Mutations in a nanobody against a Bacteroidota DUF4160 protein

An isoleucine in a surface loop, flanked by a proline and another isoleucine, was the most distinctive residue of the site on this target, a DUF4160 domain-containing protein from Bacteroidota. The rest of the site was helical and mixed charged, polar and nonpolar side chains. All structures and binding effects described here were computed, not measured.

Target sequence: MPTILIINGYRFYFYSADKNEPAHVHVEKGNGDAKIWLEPIIKPKYFNNYKAKEKKEIVEIVSKNYQLLIDKWYEFFRK

Starting nanobody (VHH): QVQLQESGGGLVQAGGSLRLSCAASGNIDLLKQMGWYRQAPGKEREFVAAINTGGGTAYADSVKGRFTISRDNAKNTVYLQMNSLKPEDTAVYYCASLAGLYWGQGTQVTVSS

Folding the sequences together gives this model.
């Protein structure tokens, strides 16, 4: 599972069990994890073991790095 | 942070149309995705539509084919064209940024039968 970013202790990485899934990113830090859709829009699918402030931080990081994450997704999975 | 100001709400008869606007300012990284949520009395807020700067859109099933979201990136303004309105569309409509992390004050839409 390639790690794309590590920011503020959050690890952003790709994992997809179904190669036809829309672009998304997985997040982990400590006991927390999350899955966030990137297309057609940024949409959290789930957050586990994160507080409200952490959820906000994660979504803000994804938004700031959106183009990098999208470009790396298609590079890794070849659309 | 961000500032979100909705306008364009009002009273309209069923079958009618309304166009909502949301003027946005502030941290541009937080405005790359904007959208609309709505809340009817006694109910939870629900997603309506969203658009990103690249033109990607998503809609709730209940509004597909009737509502159209658009944006003017130069003005940081997002629009919701609401056609074929139903009494069930009556709600306070909130402009939102970044998957609902930031909200405007809301604008009332009332659809009478």
């Amino acid at each position: 599972m390639p790690t794309i970013l590590i920011i503020n202790g959050y690890r952003f990485y790709f994992y997809s069990a179904d190669k036809n899934e829309p672009a998304h990113v997985h997040v982990e830090k400590g006991n927390g994890d999350a899955k966030i859709w990137l297309e057609p829009i940024i949409k959290p699918k789930y957050f586990n073991n994160y507080k409200a402030k952490e959820k906000k931080e994660i979504v803000e990081i994804v938004s700031k790095n959106y183009q990098l994450l999208i470009d790396k997704w298609y590079e890794f999975f070849r659309k | 942070q961000v500032q979100l100001q909705e306008s364009g709400g009002g009273l309209v008869q069923a079958g009618g149309s309304l166009r909502l606007s949301c003027a946005a300012s502030g941290n541009i990284d937080l405005l790359k995705q904007m959208g609309w949520y709505r809340q009817a009395p006694g109910k939870e807020r629900e997603f309506v539509a969203a658009i990103n700067t690249g033109g990607g859109t998503a809609y709730a099933d209940s509004v597909k084919g009737r509502f159209t979201i658009s944006r003017d990136n130069a003005k940081n303004t997002v629009y919701l064209q609401m056609n074929s309105l139903k009494p069930e569309d009556t709600a306070v409509y909130y402009c939102a940024s970044l998957a609902g992390l930031y909200w405007g004050q809301g604008t009332q839409v009332t659809v009478s039968s």

Numbering is sequential along each chain and follows no antibody scheme. In the starting model, the binder's Q33, F47, A50 and A58 surrounded target I41, while its CDR1 and CDR3 loops lay against the helix carrying target K56 to K64. Each mutant was made from the best design so far, the incumbent, and compared with it.

The first mutant changed N to V at position 52, in the binder's CDR2, where the asparagine had hydrogen-bonded to the backbone of target P40. Predicted affinity increased greatly, and the mutant became the incumbent. The valine rested against target I41 and Y66, binder K32 also reached Y66, and binder G56 formed a backbone-to-backbone hydrogen bond with P40. A nonpolar side chain probably suited this hydrophobic patch better than an amide did.

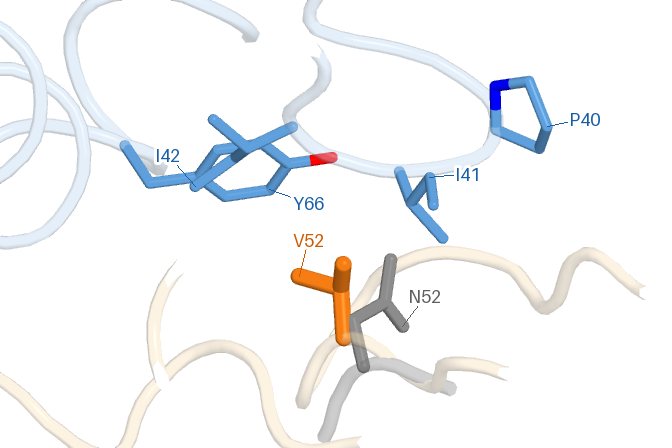
N to V at binder position 52, with the old side chain in gray, the new one in orange and target P40, I41, I42 and Y66 in blue. Each close-up shows one of several predicted models, with close polar atoms joined by dashes; the description keeps to bonds found in a majority of the models.

G to R at position 56 replaced the CDR2 glycine whose backbone now bonded to target P40. This decreased predicted affinity, and the glycine stayed. The arginine hydrogen-bonded to target Y66 and the P40 backbone, but binder K32 and V52 came away from Y66, and binder D29 from target K64. The new bonding apparently did not repay the lost packing.

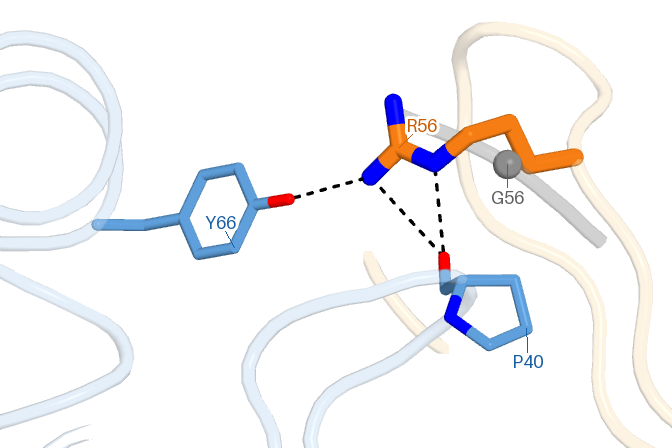
G to R at binder position 56, with target P40 and Y66.

Next door in CDR2, T to A at position 57 shortened a residue that only grazed target P40 and I41. Predicted affinity was essentially unchanged, so the mutation was not kept. The alanine was just as peripheral, which suggested that the threonine's hydroxyl added little.

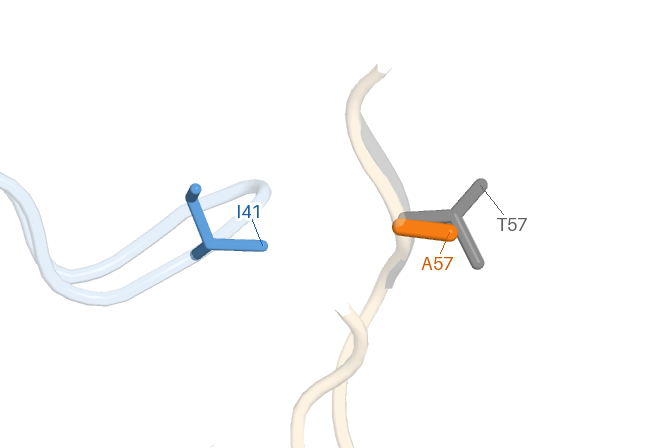
T to A at binder position 57, with target I41.

In CDR1, D to N at position 29 neutralized an aspartate that lay against target K64 and hydrogen-bonded through its backbone to target S63. A large decrease in predicted affinity followed. The asparagine kept only a faint contact with S63. Because the two side chains are so alike in size, the likely cause was the loss of a negative charge beside the lysine.

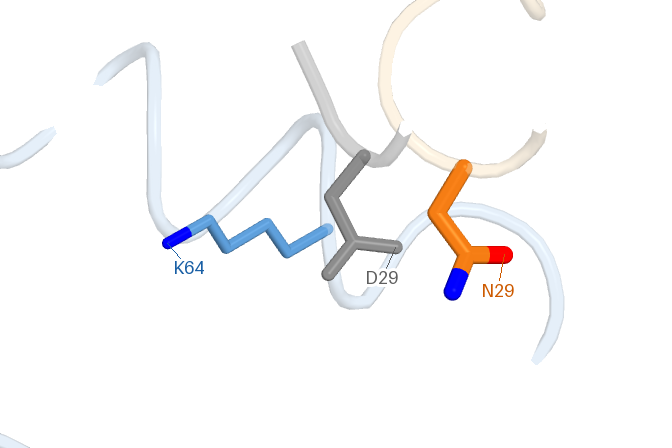
D to N at binder position 29, with target K64.

Another CDR1 mutant carried L to Y at position 30, where the leucine had leaned on target E60. Its predicted affinity decreased. The tyrosine kept that contact and added a hydrogen bond to E60, while binder F47 reached target K43 and binder L101 reached E60. However, binder D29 lost its hold on target S63 and K64, and binder K32 left target Y66. Fitting the larger ring may have shifted CDR1 at too high a cost.

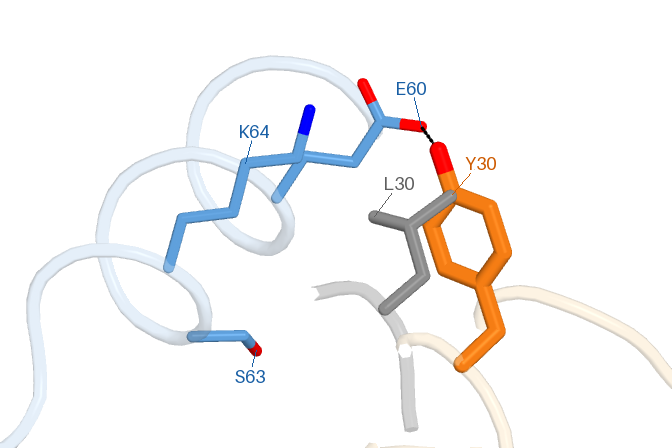
L to Y at binder position 30, with target E60, S63 and K64.

G to P at position 100 altered a CDR3 glycine that had no consistent contact with the target. Predicted affinity decreased sharply, and the mutant could not be placed reliably on the target. With no contacts to go on, one possibility is that proline's constrained backbone ruled out a loop shape that glycine allowed.

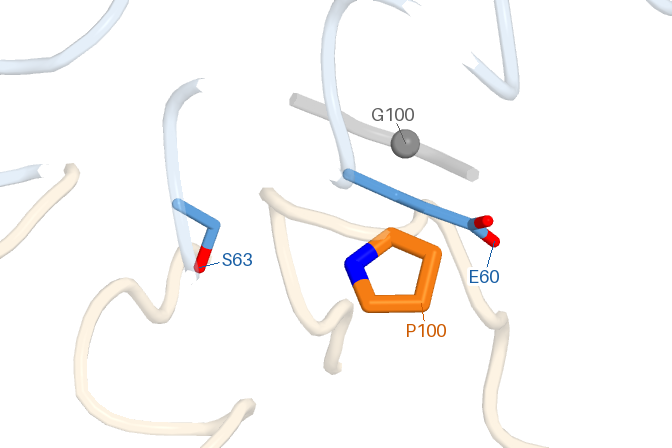
G to P at binder position 100, overlaid on the earlier design's pose, with target E60 and S63.

V to W at position 52 exchanged the valine lying against target I41 and Y66 for a large aromatic residue. The result was a steep decrease in predicted affinity. No trustworthy bound arrangement emerged, perhaps because the rigid indole was too bulky for the space beside the target loop.

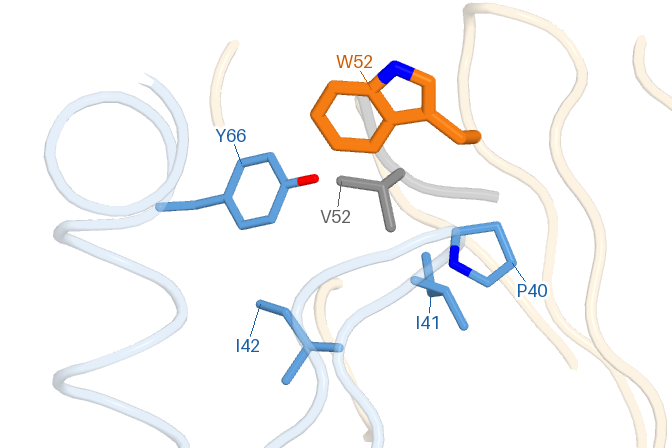
V to W at binder position 52, with target P40, I41, I42 and Y66.

In CDR3, L to Y at position 98 replaced a leucine that sat against target E60 and S63. Predicted affinity decreased by a wide margin, and the geometry of the complex was left uncertain. There was probably too little room for a tyrosine so close to the helix.

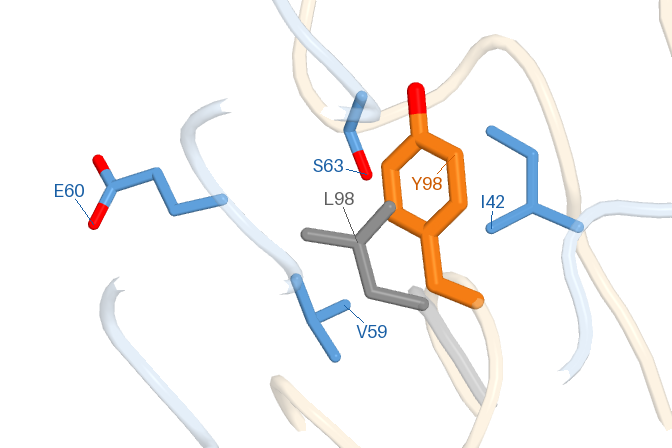
L to Y at binder position 98, with target I42, V59, E60 and S63.

V to R at position 52 put a long, charged side chain where the valine met target I41 and Y66. Predicted affinity held about level, and the incumbent kept its valine. The arginine touched the same residues, and binder A99 gained a contact with target P44, although binder D29, K32 and G56 lost their links to target K64, Y66 and P40, respectively. Arginine's flexible hydrocarbon stem may have stood in for valine in a way that a rigid indole could not.

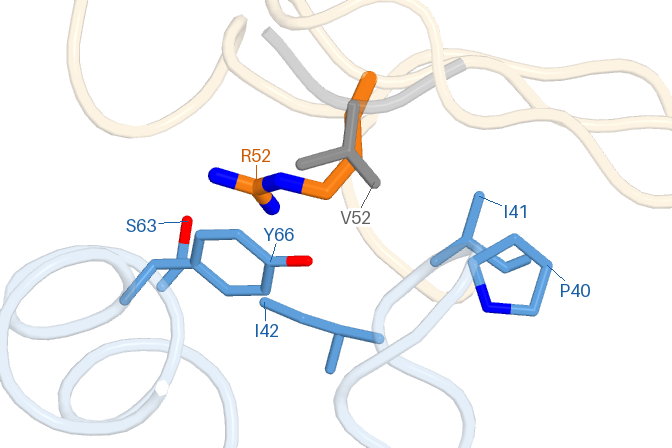
V to R at binder position 52, with target P40, I41, I42, S63 and Y66.

L to A at position 98 cut back the CDR3 leucine that touched target E60 and S63. Predicted affinity increased, and this mutant, carrying both V52 and A98, became the incumbent. The alanine only brushed target V59 and S63, but binder L30 now met target K64, binder A99 met target I42, and binder L101 met target E60. In exchange, binder D29 lost its hydrogen bond to S63, and binder K32 and Y102 parted from target Y66 and K56, respectively. Together with the tyrosine result, this suggested that a small residue here let its neighbours settle against the target.

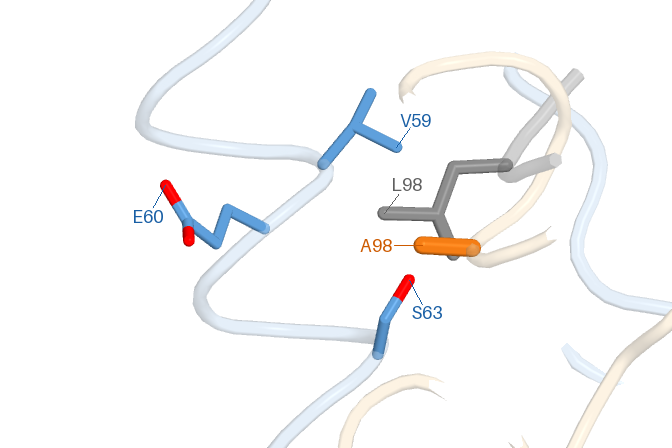
L to A at binder position 98, with target V59, E60 and S63.

Y to F at position 102 removed the hydroxyl from a CDR3 tyrosine that hydrogen-bonded to target E60. There was no appreciable change in predicted affinity, and the tyrosine was retained. The phenylalanine made no lasting contact with the target, so the hydrogen bond appeared to be worth little.

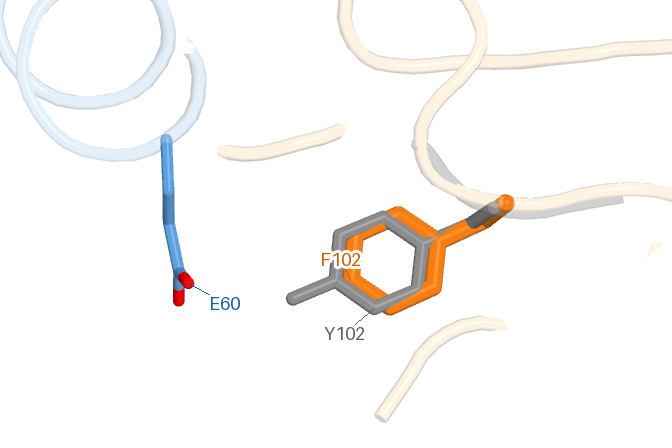
Y to F at binder position 102, with target E60.

Back in CDR2, G to E at position 56 added an acidic side chain to the glycine that shared a backbone hydrogen bond with target P40. The mutation decreased predicted affinity. The glutamate lay against P40, but the backbone bond was gone. Since arginine had also done worse than glycine, the position probably favored glycine's small size or backbone freedom over either charge.

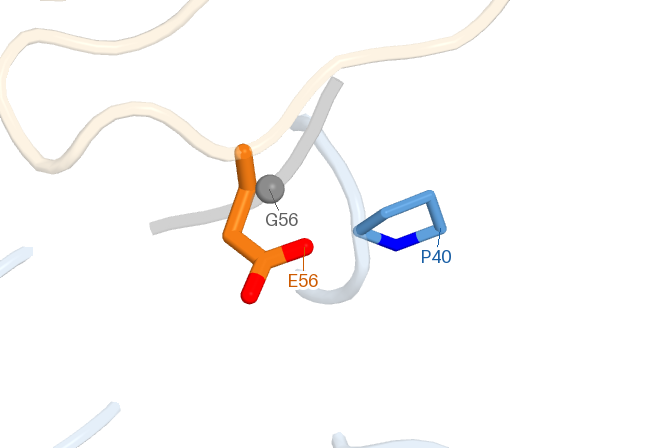
G to E at binder position 56, with target P40.

Y to K at position 102 swapped the tyrosine bonded to target E60 for a positively charged residue. Predicted affinity decreased greatly. The lysine found no stable partner, not even E60, and in CDR2 binder V52 lost target I41 while binder G56 lost its bond to target P40. As phenylalanine had been tolerated, the aromatic ring may have supported the shape of CDR3, or the added charge may have been unwelcome near target K56.

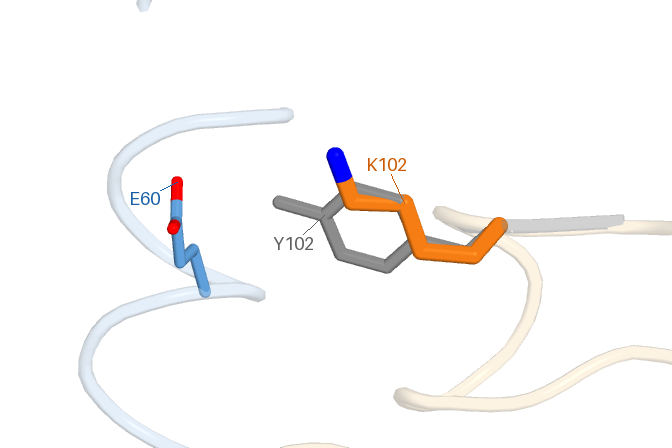
Y to K at binder position 102, with target E60.

A to W at position 50 enlarged a CDR2 residue that sat directly against target I41. This brought a large decrease in predicted affinity, with no dependable model of the complex. The small alanine likely left a hollow for I41 that tryptophan filled.

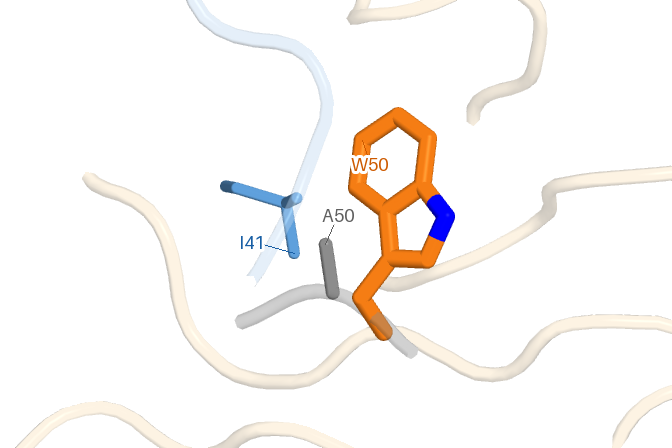
A to W at binder position 50, with target I41.

T to E at position 57 placed a negative charge where the threonine skimmed target P40 and I41. Predicted affinity stayed about the same, as did the incumbent. The glutamate made equally slight contact, consistent with a side chain pointing mostly away from the interface.

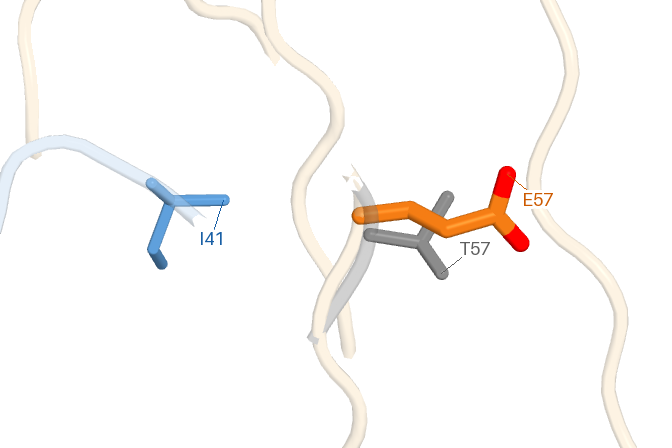
T to E at binder position 57, with target I41.

T to A at position 57 was then made in the incumbent carrying A98, whose threonine still lay at the fringe of target P40 and I41. This time predicted affinity increased, and the mutation was carried forward. The alanine remained marginal to the interface, and binder G56 lost its backbone bond to P40, so the contacts did not explain the gain. The mutation had been neutral when position 98 was leucine, and its effect may have depended on that background.

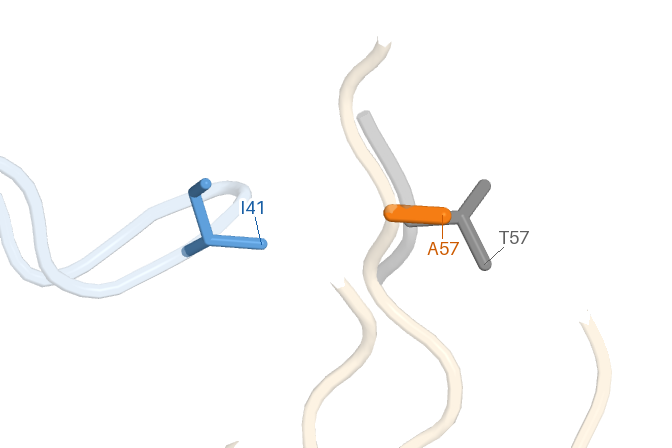
T to A at binder position 57, with target I41.

V to N at position 52 restored the starting residue in place of the valine that touched target I41 and Y66. Predicted affinity decreased steeply. The asparagine returned to its hydrogen bond with the backbone of target P40 and gave up the valine's packing, which supported the inference that nonpolar contact mattered more here.

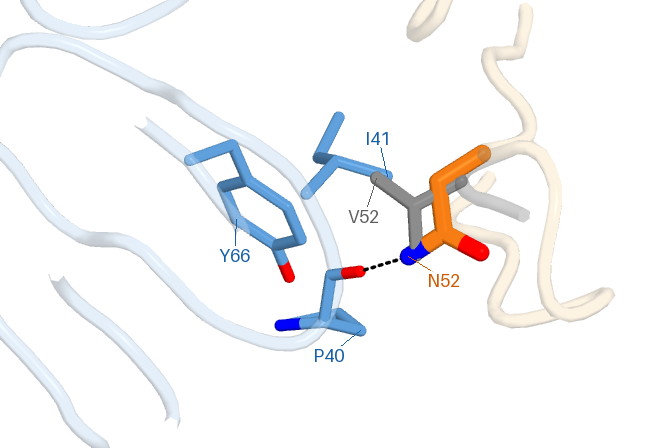
V to N at binder position 52, with target P40, I41 and Y66.

The best design overall combined N to V at position 52, T to A at position 57 and L to A at position 98. Its predicted affinity was far higher than that of the starting nanobody, and its interface was modelled with moderate confidence.

Final sequence: QVQLQESGGGLVQAGGSLRLSCAASGNIDLLKQMGWYRQAPGKEREFVAAIVTGGGAAYADSVKGRFTISRDNAKNTVYLQMNSLKPEDTAVYYCASAAGLYWGQGTQVTVSS

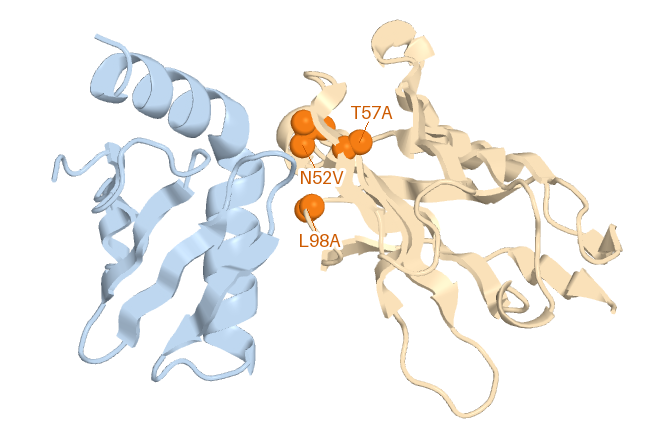
The whole final complex, with the target in pale blue, the binder in pale orange and the side chains that differ from the start as orange spheres.

Taken together, the predictions favored a binder that enclosed target I41 with Q33, F47, A50, V52 and A58, with binder Q33 also hydrogen-bonding to the backbone of target I42 and binder A99 resting against that residue. Binder position 52 called for aliphatic contact with target I41 and Y66, which valine supplied and arginine apparently could too. Along the helix, the predictions favored an acidic binder D29 beside target K64, binder L30 against target E60 and K64, and an aromatic residue at binder position 102. Binder L101, which was never varied, covered target K56, V59 and E60.

Small residues were preferred at binder positions 50, 56, 98 and 100, while position 57 was tolerant, with alanine doing best in the final background. The changes to avoid, by these predictions, were bulky aromatics at 30, 50, 52 and 98, asparagine at 29 or 52, long charged side chains at 56, proline at 100 and lysine at 102. An added hydrogen bond did not increase predicted affinity when it came at the expense of existing packing.